Q: What surface of the target does the binder cover?

A: The target is a GIY-YIG domain-containing protein from Eubacteriales. The binder, an antibody Fv, covers a helical surface of hydrophobic and charged residues, along with a neighbouring strand and loop. All structures and binding outcomes here are computed, not measured.

Q: Here is the target sequence: MDRARKKELLQQFKEMKPEMGVYMFKSINTNTVYLGCDKNIKATINGDRFKLNSKNHRCKKLQKDWNENKEENFEIKMVEVLPYDKDESKVDYSEDLKILLEICKDRFIEENVEEI

And here is the starting binder: VH: EVQLVESGGGLVQPGGSLRLSCAASYFNISGHALNWVRQAPGKGLEWVGEIKQDGNDETTHYAESVKGRFTISRDDSKNSLYLQMNSLKTEDTAVYYCARGPNWFGGLRVQPGKRNPWGQGTTVTVSS VL: DIVMTQTPLSLSVTPGQPASISCKSSQSLLDDRGINLLNWVLQKPGQSPQRLIYEGSNRGSGVPDRFSGSGSGTDFTLKISRVEAEDVGVYYCMQDYDLLTFGQGTKLEIK

The two are predicted to dock like this:
Amino acid sequence: MDRARKKELLQQFKEMKPEMGVYMFKSINTNTVYLGCDKNIKATINGDRFKLNSKNHRCKKLQKDWNENKEENFEIKMVEVLPYDKDESKVDYSEDLKILLEICKDRFIEENVEEI
Amino acid sequence: EVQLVESGGGLVQPGGSLRLSCAASYFNISGHALNWVRQAPGKGLEWVGEIKQDGNDETTHYAESVKGRFTISRDDSKNSLYLQMNSLKTEDTAVYYCARGPNWFGGLRVQPGKRNPWGQGTTVTVSS
Amino acid sequence: DIVMTQTPLSLSVTPGQPASISCKSSQSLLDDRGINLLNWVLQKPGQSPQRLIYEGSNRGSGVPDRFSGSGSGTDFTLKISRVEAEDVGVYYCMQDYDLLTFGQGTKLEIK
Repeated sequence: MDRARKKELLQQFKEMKPEMGVYMFKSINTNTVYLGCDKNIKATINGDRFKLNSKNHRCKKLQKDWNENKEENFEIKMVEVLPYDKDESKVDYSEDLKILLEICKDRFIEENVEEI
Repeated sequence: EVQLVESGGGLVQPGGSLRLSCAASYFNISGHALNWVRQAPGKGLEWVGEIKQDGNDETTHYAESVKGRFTISRDDSKNSLYLQMNSLKTEDTAVYYCARGPNWFGGLRVQPGKRNPWGQGTTVTVSS
Repeated sequence: DIVMTQTPLSLSVTPGQPASISCKSSQSLLDDRGINLLNWVLQKPGQSPQRLIYEGSNRGSGVPDRFSGSGSGTDFTLKISRVEAEDVGVYYCMQDYDLLTFGQGTKLEIK
């Protein structure tokens, strides 16, 4: 297998099933959490960082906190993983992700962390 | 702060019946697996049974020692869990706890959070 | 049923010293997310149970950081880095992978 083909196969493997689930931006300074869900968490977190650094994020409370307290005051991570179904014909996870998001929101509410 | 409060315990004769209640506060019981666990005097914790909702289906499971005699039910409008105990035996003497289980979702058990899932217990004494 | 085997069944510990409790399950407790569905529960004298550790290693609310859970699959350990007088009670491991089953309990006492 030549080098160009091996690189192509490795790239396809990396992109085949990105991690999906629920992610957060949790602020230590304000005790608040911004939660979301997506089929590609890594890309979504990176996109949100880009918007926040460009002062163009849709959540104004998150944007203000980001500007004032900087990224190092946030915990940014995946909160829950949604595994892919063993039945590979299932491709639409949007309703499952919404349900999982609500479960995760309830956790923070019960812990007296304000959702923004 | 207390999310689960058991009630309805008491003294009952062998062969009698008793109904325990578990009232939930600060969370909605819908979507959770909910458990009854008991502890006989001087003994360890023993699982009694569970009720869970998987989609629109409600299922129950029971320990062999209580199957056919105990029935778990819930009332979402009262945010409460119940344990109907029939044909009681002296071996059923215990403190009975309800415990919040995970959200049951697509074959997964998703933990509801960090808060203590245990109630405070209600005492059932089965004695002549 | 998943059988949970706990060792030791009794501990006597000098205050300030560490303690360790082992729990073995009859089958793997890993779910499809890679999460261990194993809990540690403490029952202090005269009190209801309280959850110390969930999902193998996550501390419950208000649980001091001297408590830690480790292990995976079938072998799990609860460690207390420095035992305090308030830690007296019975410790149970509990699986919630398939229904609930408990270890026999480990009674911890202060020397």

Where do they meet?

A: Mostly through CDR-H3 of the heavy chain (HC), with some contact from the light chain (LC). Numbering runs sequentially along each chain. Each design is compared with the template, the best design so far.

Q: What does HC K114N do?

A: It comes out behind in the prediction. In CDR-H3, the lysine rests against target E111 and shares a backbone hydrogen bond with it. The asparagine design cannot be placed reliably, so its contacts are unknown. The lysine stays.

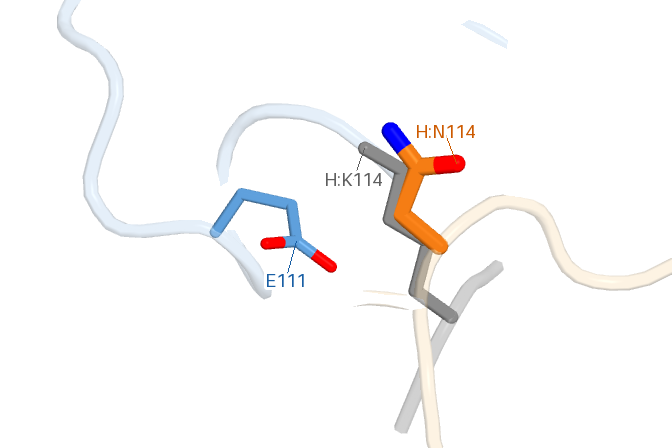
HC K114N beside target E111, with the old side chain gray, the new one orange and the target blue. Only one of the repeated predictions is pictured each time, with dashes for its possible hydrogen bonds; some don't hold up in repeat predictions, and the text doesn't count them.

Q: And HC Q111I, in the same loop?

A: That design is expected to be a weaker binder and is dropped. The glutamine has a backbone hydrogen bond to target R107. A beta-branched isoleucine might disturb the loop's shape, but there is no dependable pose to confirm it.

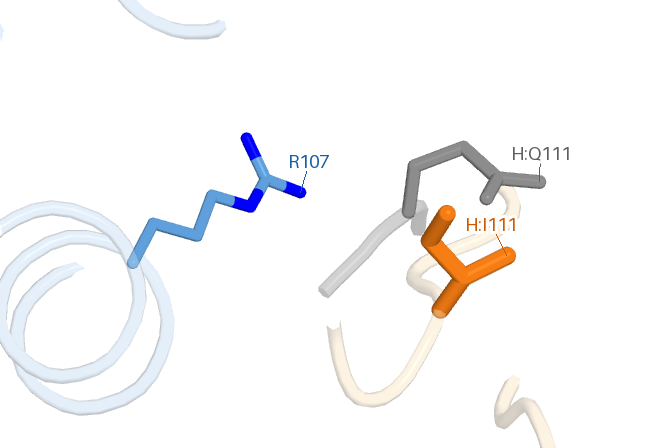
HC Q111I with target R107.

Q: How does LC R33V fare?

A: It is less likely to bind, by the model. This CDR-L1 arginine forms a salt bridge with target E80 and lies against target P83. Valine cannot supply that charge, a plausible cost, although its placement is uncertain. The template keeps arginine.

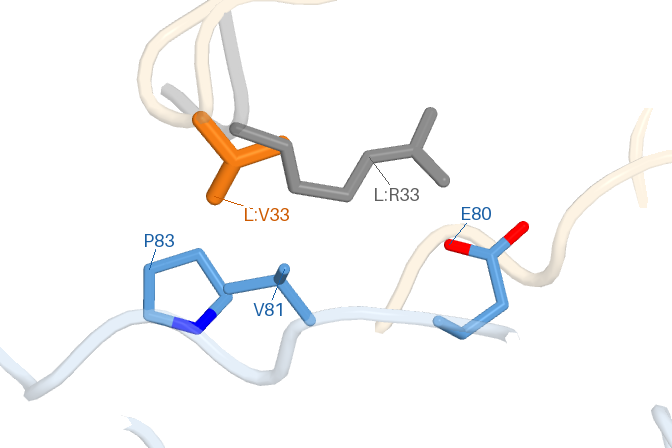
LC R33V laid onto the earlier design's pose, with target E80, V81 and P83.

Q: What about HC G106L?

A: It is predicted to bind more tightly and becomes the template. This CDR-H3 glycine has no consistent contact, whereas leucine reaches target D96. HC F105 also gains target I103, and HC L108 shifts from target P83 to L100. Meanwhile HC V110 loses target L100, and framework HC Q3 loses its hydrogen bond to target E110. The new packing along the helix seems to outweigh those losses.

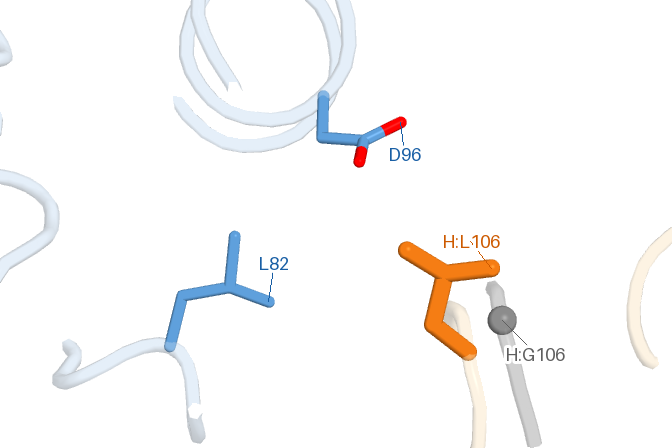
HC G106L with target L82 and D96.

Q: What happens with HC K114L?

A: The prediction puts it behind, so lysine remains. Leucine preserves both the backbone hydrogen bond and the packing with target E111, but neighbouring HC R115 stops leaning on target E110. Like asparagine, leucine also removes a positive charge near these glutamates, which may explain both results.

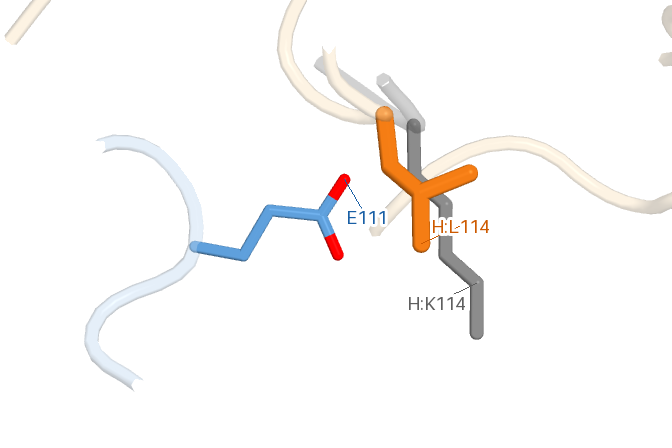
HC K114L with target E111.

Q: And HC G113R?

A: This design is predicted to bind more weakly and is set aside. The CDR-H3 glycine only grazes target R107, E110 and E111. Arginine may be too bulky for that space, though the model offers no trustworthy structure for it.

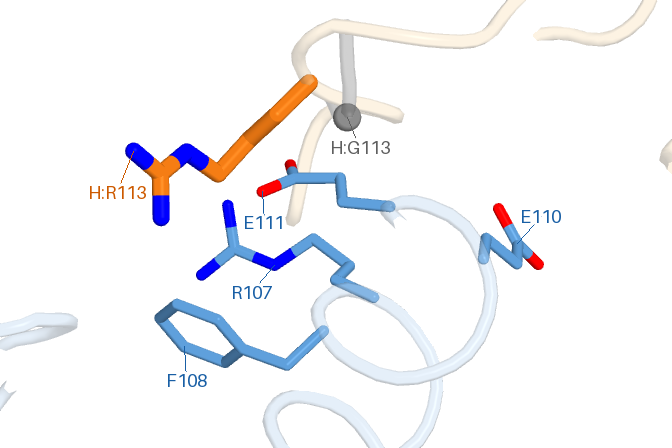
HC G113R with target R107, F108, E110 and E111.

Q: Does HC R115K change anything?

A: It comes out about level in the prediction, and the template is unchanged. The CDR-H3 arginine lies against target E110 and hydrogen-bonds to its backbone, while lysine merely brushes it. Retaining the positive charge may matter more than those particular contacts.

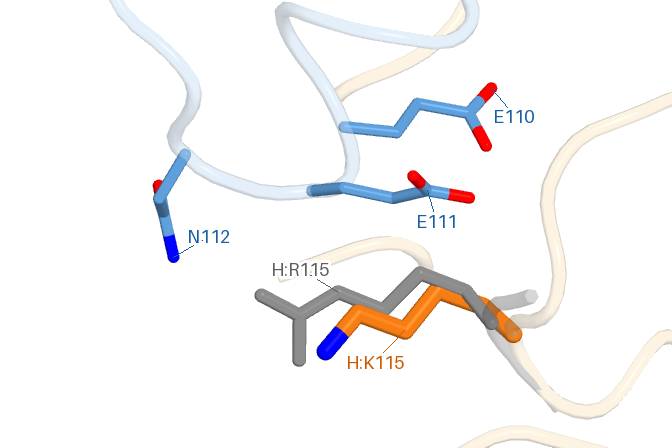
HC R115K with target E110, E111 and N112.

Q: How about HC N103D?

A: By the model, it is far less likely to bind, so asparagine stays. This CDR-H3 residue sits against target I103. Aspartate is similar in size, but its charge could be costly to shield from water beside a hydrophobic side chain. Without a reliable pose, that remains an inference.

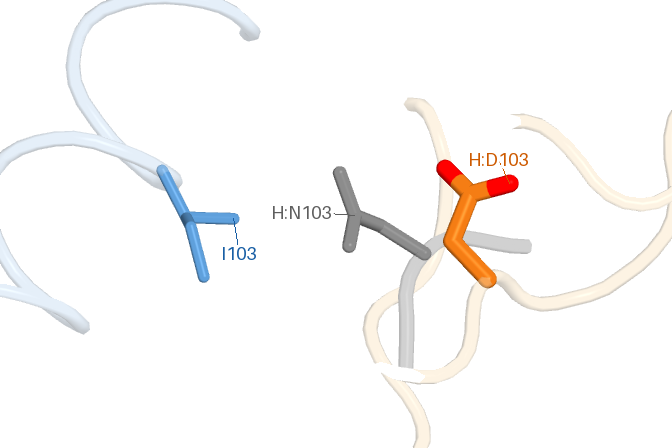
HC N103D with target I103.

Q: What does HC R115Y give?

A: An expected weaker binder, which is not kept. Tyrosine gives up the arginine's hold on target E110 and finds no stable partner. HC Q111 loses its backbone hydrogen bond to target R107, and HC K114 its packing against target E111, although HC L108 regains target P83. An uncharged ring here appears to loosen this end of the loop.

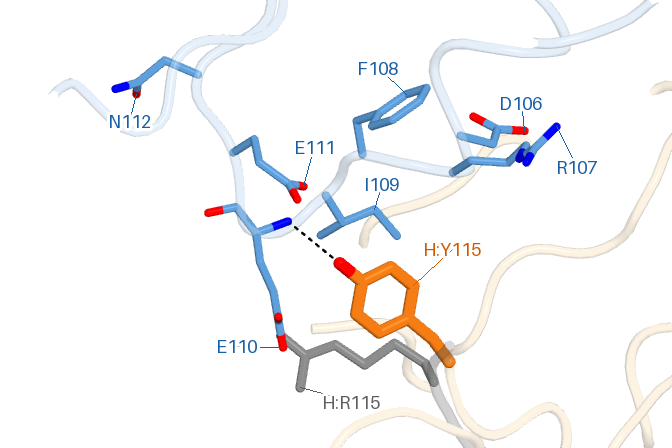
HC R115Y with target residues D106 through N112.

Q: And HC V110L?

A: It comes out ahead in the prediction and is carried forward. The CDR-H3 valine touches target E80 and I103; leucine keeps both and extends to target L100. HC L108 moves from target L100 back to P83, HC Q111 gains a hydrogen bond to the backbone of target V79, and HC N103 leaves target I103. The longer side chain probably fills this hydrophobic patch better.

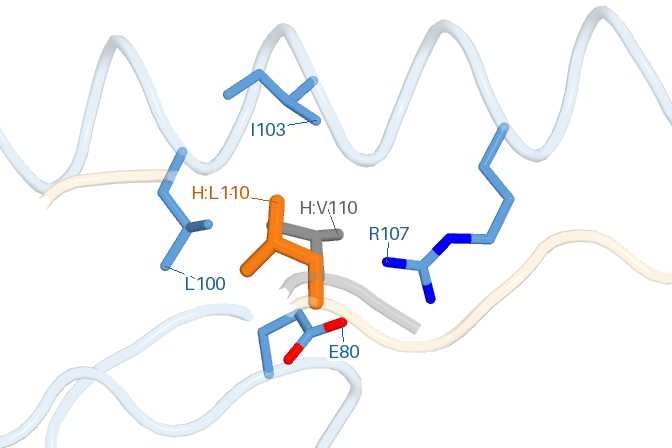
HC V110L with target E80, L100, I103 and R107.

Q: Where does HC R115L land?

A: Behind the template in the prediction, so arginine is retained. Leucine loses the contacts with target E110 and makes no lasting replacement. HC Q111 also lets go of target V79 and E80. Together with the lysine and tyrosine designs, this suggests a preference for positive charge here.

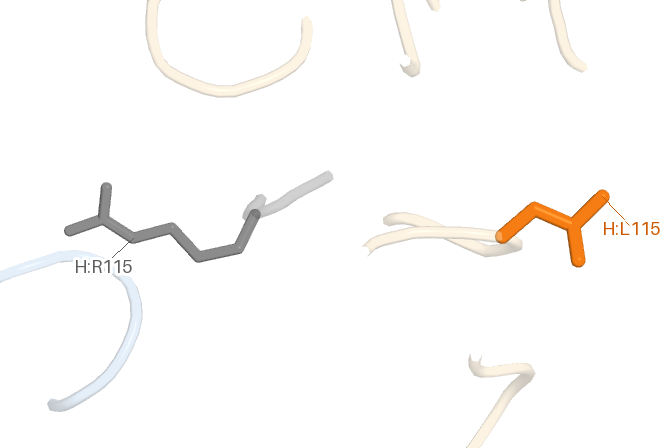
HC R115L, with the old binder laid onto the new pose and no target residue near enough to draw.

Q: What is the effect of HC Q111R?

A: The design is expected to be a stronger binder and becomes the template. Arginine keeps the glutamine's backbone hydrogen bonds to target E80 and R107 and its packing against E80, but lacks the bond to target V79. The contacts do not explain the gain. Attraction to acidic target E80, which neither glutamine nor isoleucine offers, may contribute, though no salt bridge appears.

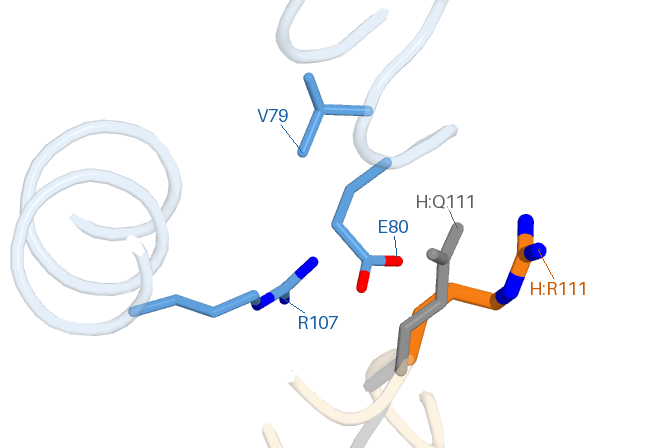
HC Q111R with target V79, E80 and R107.

Q: How does HC G113S compare?

A: It is predicted to bind more tightly, and the mutation joins the template. Where glycine just skims target R107 and E111, serine nestles against R107 and hydrogen-bonds to target E110 and E111. A small hydroxyl group seems to fit a polar space that arginine may overfill.

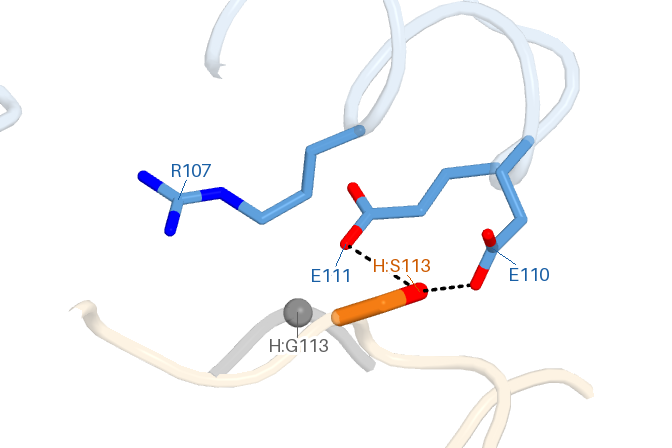
HC G113S with target R107, E110 and E111.

Q: And HC K114R?

A: Predicted binding is about the same, so lysine stays. Arginine makes the same backbone hydrogen bond and packing contact with target E111. Since asparagine and leucine both fall behind, positive charge is probably the useful feature.

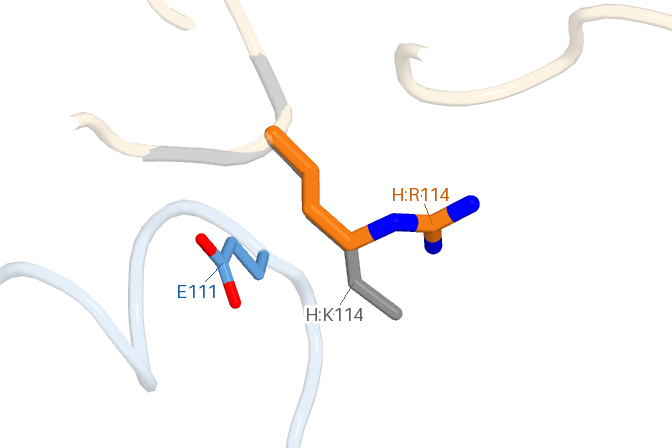
HC K114R with target E111.

Q: Which design is best overall?

A: The one carrying HC G106L/V110L/Q111R/G113S. It comes out far ahead of the start in the prediction, with a confidently modelled interface. Its sequence is: VH: EVQLVESGGGLVQPGGSLRLSCAASYFNISGHALNWVRQAPGKGLEWVGEIKQDGNDETTHYAESVKGRFTISRDDSKNSLYLQMNSLKTEDTAVYYCARGPNWFLGLRLRPSKRNPWGQGTTVTVSS VL: DIVMTQTPLSLSVTPGQPASISCKSSQSLLDDRGINLLNWVLQKPGQSPQRLIYEGSNRGSGVPDRFSGSGSGTDFTLKISRVEAEDVGVYYCMQDYDLLTFGQGTKLEIK

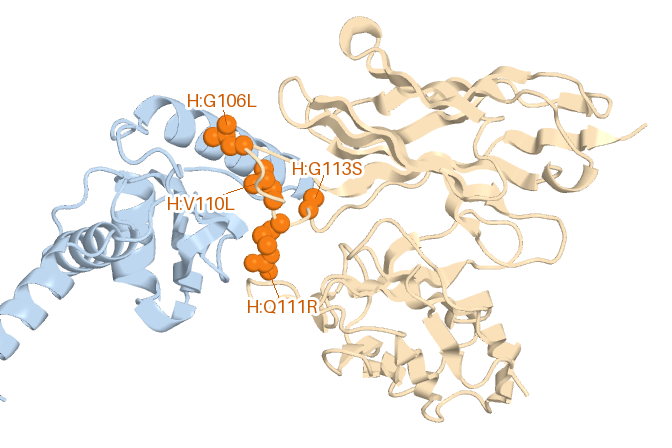
The whole final complex, with the target pale blue, the binder pale orange and the side chains of HC G106L/V110L/Q111R/G113S as orange spheres.

Q: So what does this target want from a binder?

A: The predictions favor a CDR-H3 with a hydrophobic stretch followed by a polar, positively charged one. Aromatic HC F105 covers target D96, I99, L100 and I103. Leucines extend that packing: HC L106 against target D96, HC L108 against target P83, and HC L110 across target E80, L100 and I103.

Around the target's glutamates, they favor arginine at HC 111 beside E80, a small hydrogen-bonding serine at HC 113, and lysine or arginine at HC 114 and 115 beside target E111 and E110. Target E110 also takes a salt bridge from HC R100 and packing from framework HC V2.

They disfavor the uncharged replacements tried at HC 114 and 115, isoleucine at HC 111, bulky arginine at HC 113 and, most strongly, aspartate at HC 103. They also prefer arginine to valine at LC 33, although that residue is not among the final design's predicted contacts.